Researcher: The target is a cytosolic fatty-acid binding protein domain-containing protein from Leptocylindrus.

Target sequence: MTIEPTSSGAEASAGAEPRTCLNGVWKLDKTRGEPSMRGYLEVMGVDGLAIEAHEKGERDVDTLHHILLTGDTYRVKKTSRVNNLQEEFALGKETLTTLADGNRQKKTLVESENNTTVRICTHMPTVNGAAEVTDVKTLVHEDNGRVCMHQELIIKNLNNGKTKVTRRWFTPSSLTPEISFQNQDAGVLSI

Starting minibinder: QSEEEIEKLKKELTELLLKQWIEQLGPFFNVNEELKENMKFLIRKVVDKMFENPEEVEKYLKKLQ

Modeller: All structures and outcomes here are computed, not measured, and judged where the two proteins meet.

Researcher: Are L17K and P27Y together harmful or helpful to the complex?

Modeller: Harmful, by prediction. In the binder's first helix, Lys17 keeps leucine's contact with target Leu49 and adds a salt bridge to target Asp47, but binder Tyr60 loses its hydrogen bond to that aspartate. In the following loop, Tyr27 trades target Leu99 for Arg104. The starting design remains the parent.

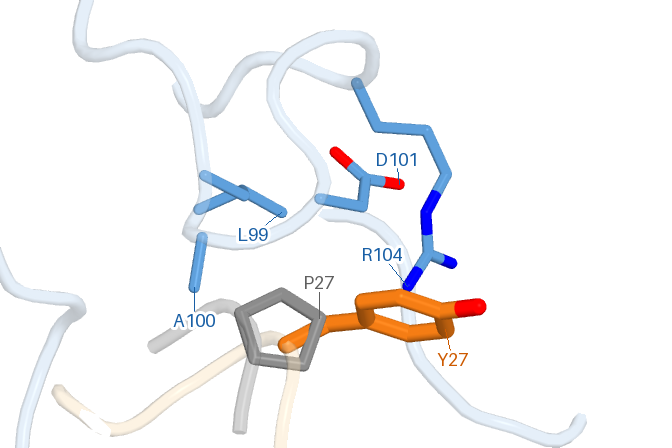
P27Y near target Leu99, Ala100, Asp101 and Arg104, with the old side chain gray, the new one orange and target residues blue. The close-ups each come from a single predicted structure, whose polar contacts are dashed; only those that persist from model to model count as bonds in the text.

Researcher: Which way does binding move with M39Q and V46A?

Modeller: Sharply downward in the prediction. Both sit in the binder's second helix. Met39 rests against target Ala50, Ala53 and Val82, which polar glutamine only grazes, and shrinking Val46 gives up target Leu49 and Ala53. Lost hydrophobic contact probably explains it.

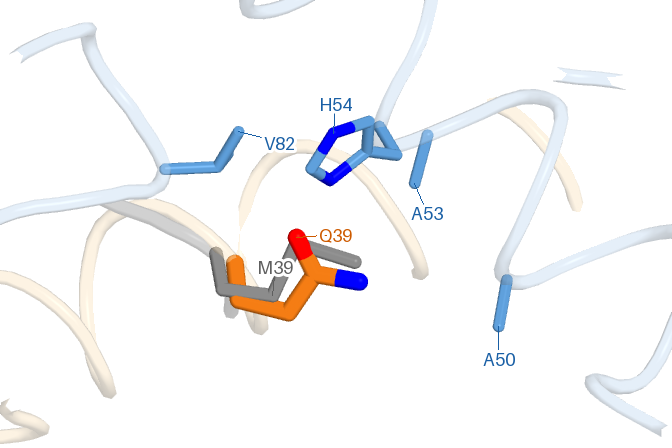
M39Q beside target Ala50, Ala53, His54 and Val82.

Researcher: Any binding benefit from L17Q with Q24N?

Modeller: None; they are a large predicted liability. In the parent's first helix, Leu17 touches target Leu49 and Gln24 touches target Val127. The variant has no reliable placement on the target, so its contacts cannot tell us why.

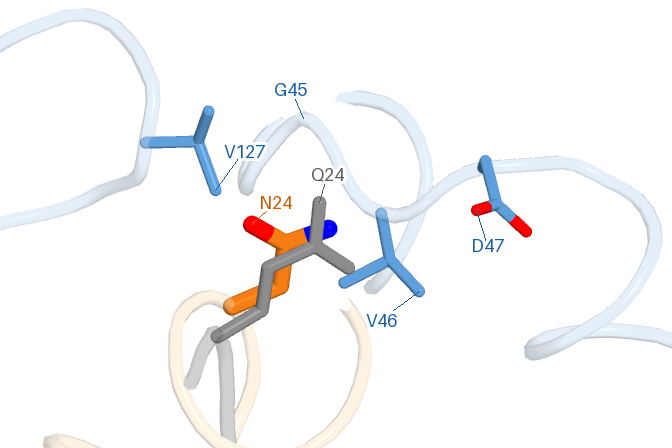
Q24N with target Gly45, Val46, Asp47 and Val127.

Researcher: Does the K45E variant hold the target more tightly?

Modeller: Seemingly yes, as modelled. Lys45, in the binder's second helix, lies against target Lys56, placing positive beside positive. Glutamate keeps the contact and forms a salt bridge, the likely source of the gain. This variant becomes the parent.

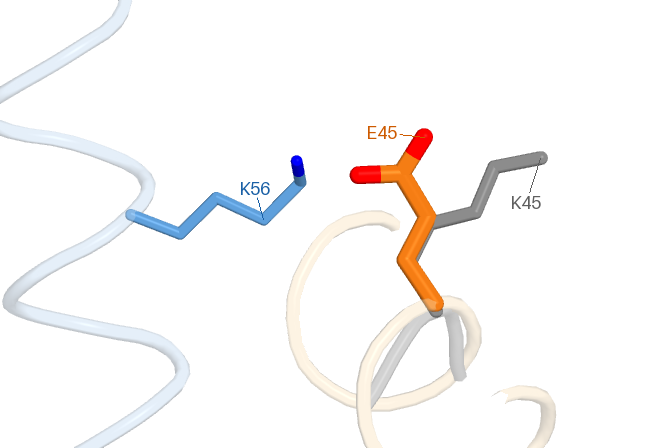
K45E next to target Lys56.

Researcher: Will N38W and V46L let the binder engage more strongly?

Modeller: No, much less strongly, the prediction says. Binder Asn38 hydrogen-bonds to the backbone of target Arg81, while binder Val46 meets target Leu49, Glu52 and Ala53. The larger replacements might crowd these sites, but the variant's pose is too uncertain to tell.

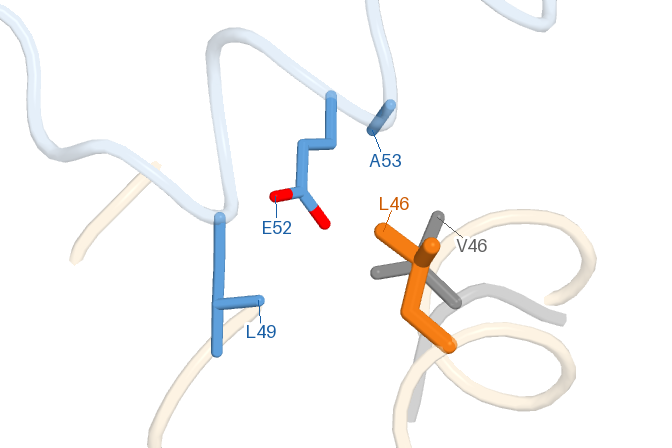
V46L with target Leu49, Glu52 and Ala53.

Researcher: Do Q24N and L42S help or harm?

Modeller: They are predicted to harm. Binder Leu42, in the second helix, spans target Ala53, Lys56, Gly57 and Arg81, whereas little serine reaches only Ala53. Binder Asn24 shifts from target Val127 to Val46. The lost coverage is a plausible cause, though neither edit is isolated.

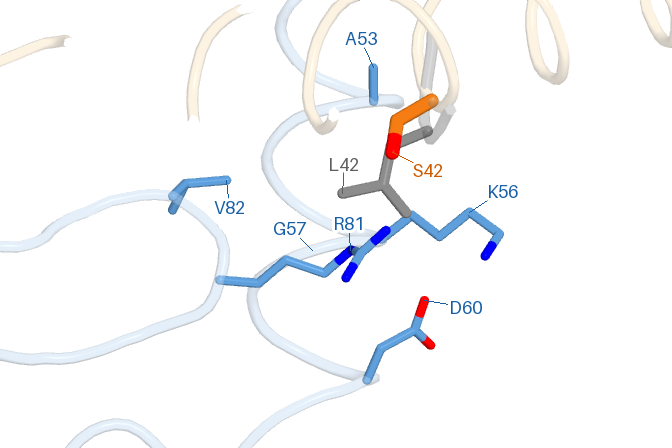
L42S among target Ala53, Lys56, Gly57 and Arg81.

Researcher: In which direction do F28M and F29I take binding?

Modeller: Neither, as computed, so the parent stays. In the binder's loop, Phe28 contacts target Met124, while methionine only brushes Tyr40, Lys78, Asn83 and Leu85. Binder Ile29 keeps phenylalanine's contact with target Asn83. Aromatic rings seem dispensable here.

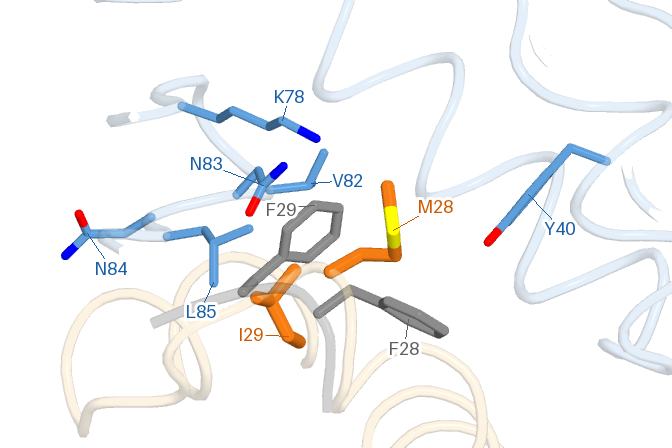
F28M and F29I near target Tyr40, Lys78, Asn83 and Leu85, with the old binder laid onto the new pose.

Researcher: Is anything gained from F28Y with Y60W?

Modeller: No, the predicted cost is large. Binder Tyr28 leaves target Met124 for Tyr40, and its backbone bonds to Asn83. In the binder's third helix, Trp60 touches target Asp47 and Leu49 but lacks tyrosine's hydrogen bond to Asp47. That loss may contribute.

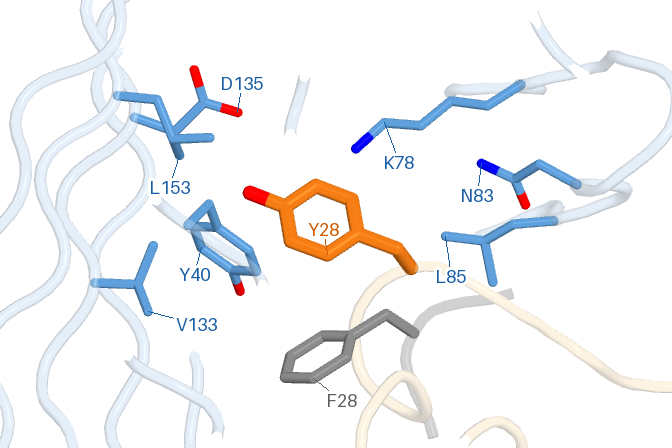
F28Y near target Tyr40, Lys78, Asn83 and Leu85, with the old binder laid onto the new pose.

Researcher: Do E45R and Y60P tighten the grip?

Modeller: Seemingly not; the modelled grip loosens greatly. Binder Arg45 swaps the salt bridge with target Lys56 for one with Asp60, but sits near the like charge of target Arg81. Binder Pro60 keeps target Leu49, loses the bond to Asp47 and may distort its own helix.

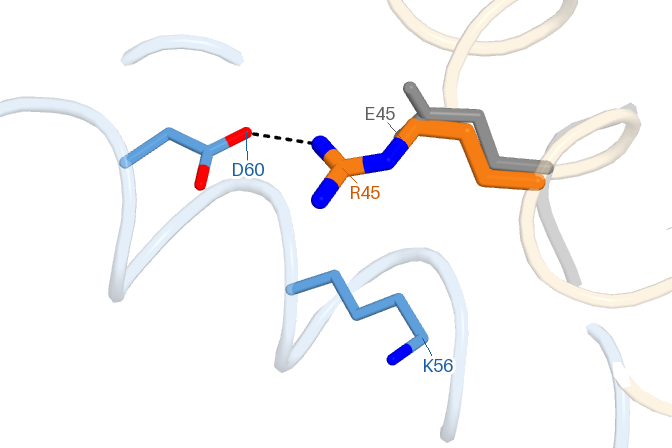
E45R with target Lys56 and Asp60.

Researcher: Will L42V alone make the binder engage more strongly?

Modeller: No, far less strongly in the model. Valine still touches target Ala53, Lys56, Gly57 and Arg81, so its own contacts don't explain the drop. Elsewhere, binder Met39 loses target Ala50 and binder Val46 loses target Leu49. Perhaps leucine's length helps seat the whole helix.

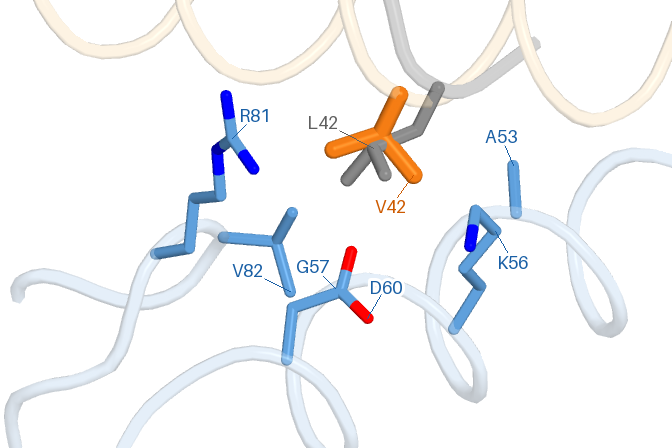
L42V among target Ala53, Lys56, Gly57 and Arg81.

Researcher: Is the pairing of L17F and E45L helpful or harmful?

Modeller: Very harmful, by prediction. Binder Leu45 cannot form glutamate's salt bridge and scarcely reaches target Lys56. Binder Phe17 keeps target Leu49 but loses Asp47, as does binder Tyr60's hydrogen bond. Either edit could be responsible.

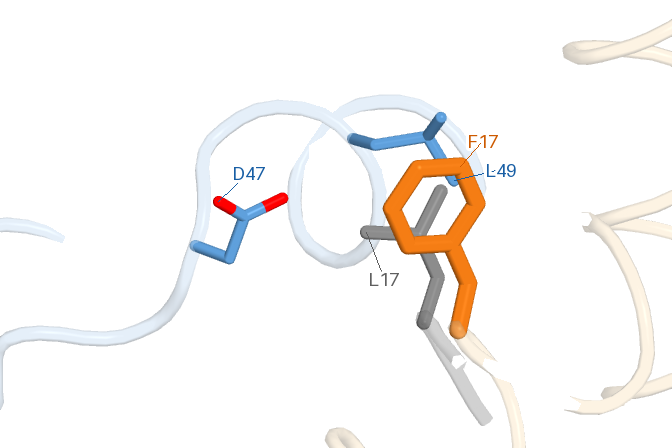
L17F beside target Asp47 and Leu49.

Researcher: How does binding shift with F28V and F41E?

Modeller: No real shift is predicted, and neither edit is kept. Binder residue 28 moves from target Met124 to Leu85. In the second helix, Glu41 replaces phenylalanine's packing against target Arg81 with a salt bridge. Both edits may be neutral, or they may cancel.

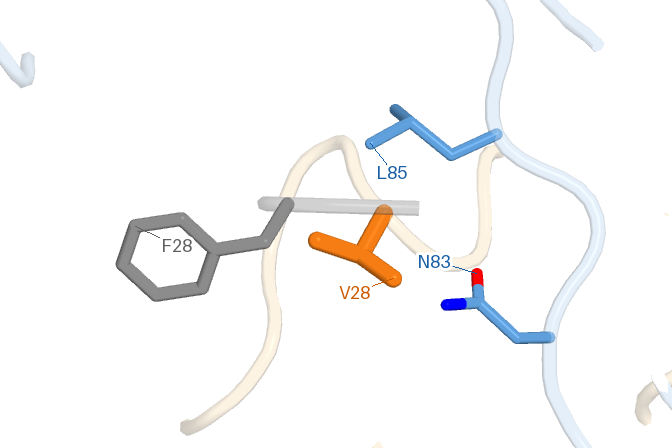
F28V near target Asn83 and Leu85, with the old binder laid onto the new pose.

Researcher: Any benefit from E45D?

Modeller: No predicted benefit and no harm, so glutamate stays. The shorter aspartate keeps both the contact and the salt bridge with target Lys56, suggesting that charge matters more than length here.

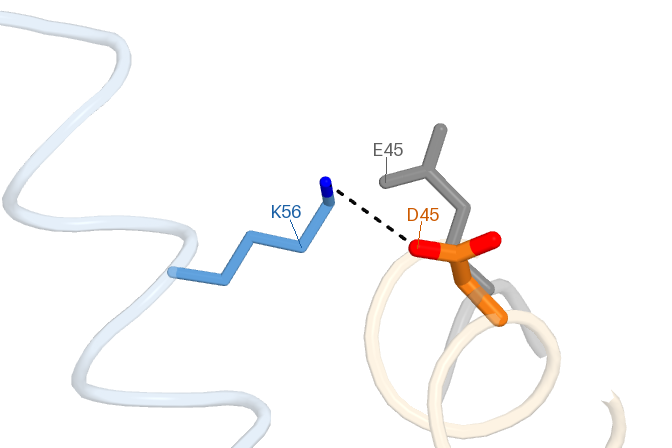
E45D next to target Lys56.

Researcher: Does the variant with W21Y and N53D hold on more tightly?

Modeller: Seemingly yes, in the prediction, and it becomes the parent. In the binder's first helix, Trp21 only skims target Ala50 and Val82, whereas tyrosine hydrogen-bonds to target His54. Binder loop residue 53 has no lasting target contact before or after. The new bond is the visible explanation, but the edits are not separated.

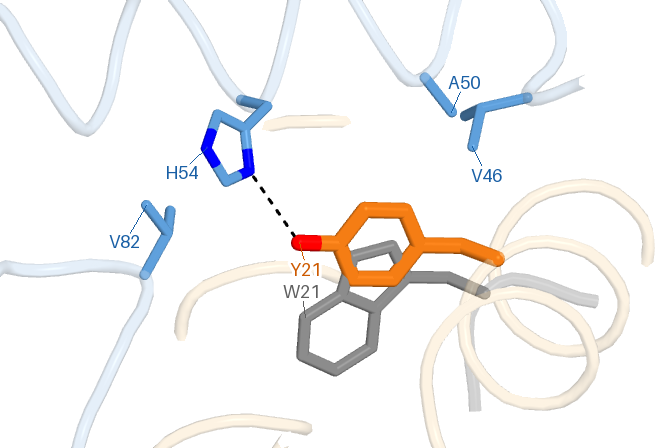
W21Y with target Val46, Ala50, His54 and Val82.

Researcher: Will V46A and Y60E strengthen engagement?

Modeller: No, it is predicted to weaken. Binder Ala46 loses target Ala53 and hardly reaches Leu49 and Glu52. Binder Glu60 still touches target Leu49, but puts a negative charge beside Asp47 where tyrosine offers a hydrogen bond. Both plausibly cost something.

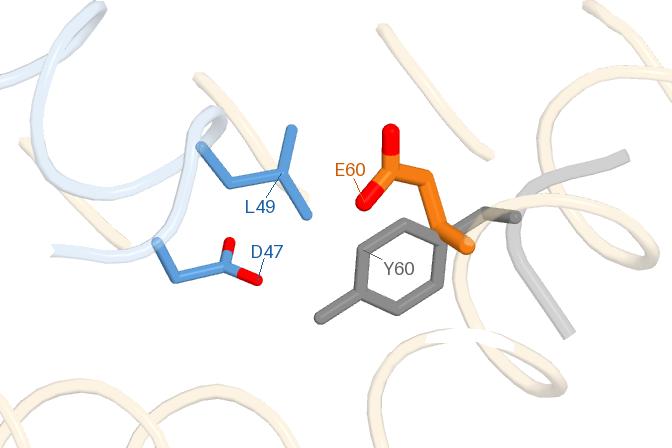
Y60E beside target Asp47 and Leu49.

Researcher: Are V46F and Y60F good or bad for the complex?

Modeller: Very bad, as computed. Binder Phe46 keeps valine's contacts and extends to target Lys56, while binder Glu45 loses its salt bridge there, possibly through crowding. Binder Phe60 still touches target Asp47 and Leu49 but has no hydroxyl to bond with Asp47.

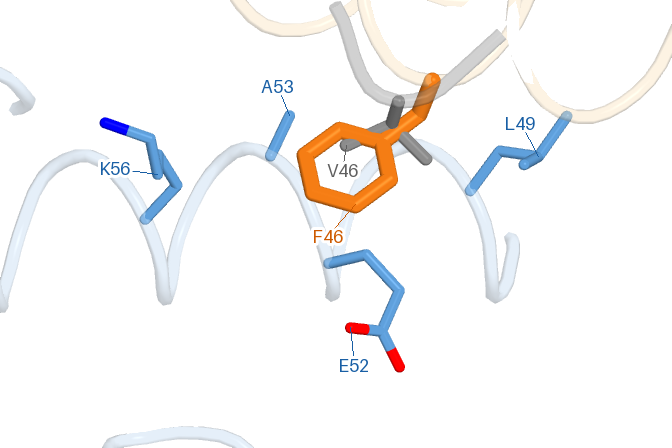
V46F with target Leu49, Glu52, Ala53 and Lys56.

Researcher: Which way does binding go with L35V and Y60K?

Modeller: Upward in the prediction, and both edits are kept. Binder Lys60 replaces the hydrogen bond to target Asp47 with a salt bridge and still touches Leu49. In the second helix, Val35 retains target Val82 and Asn83 but releases Asn84, while binder Asn30 gains a backbone bond to Asn83. The charge pairing is a likely contributor, though it is not isolated.

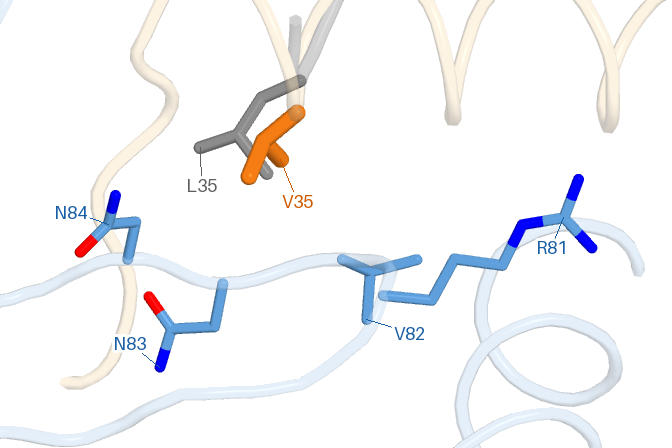
L35V near target Arg81, Val82, Asn83 and Asn84.

Researcher: Which design is best overall?

Modeller: That variant, carrying W21Y, L35V, K45E, N53D and Y60K. It is predicted to be far better than the start, with a confidently modelled interface.

Final sequence: QSEEEIEKLKKELTELLLKQYIEQLGPFFNVNEEVKENMKFLIREVVDKMFEDPEEVEKKLKKLQ

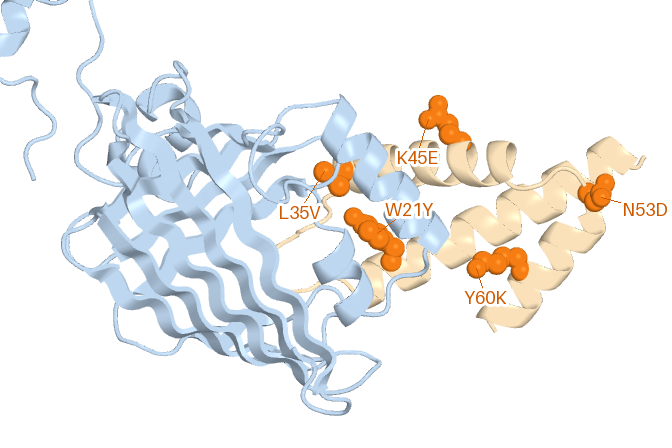
The whole final complex, with the target pale blue, the binder pale orange and side chains that differ from the start as orange spheres.

Researcher: So what does this target want from a binder?

Modeller: The predictions favor medium-sized hydrophobic side chains against the target helix bearing Leu49 and Ala53: binder Leu17, Met39, Leu42 and Val46. Around them, they favor an acid at binder position 45 for target Lys56, lysine at 60 for target Asp47, and tyrosine at 21 for target His54. Binder Asn30 and Asn38 add hydrogen bonds to the target backbone at Asn84 and Arg81, while loop positions 28 and 29 tolerate some nonaromatic hydrophobic replacements.

They disfavor shortening Leu42, resizing Val46, placing like charges together, and leaving target Asp47 without a polar partner at binder position 60. Only the preferences at 42 and 45 rest on single edits; the others are inferred from paired edits or modelled contacts.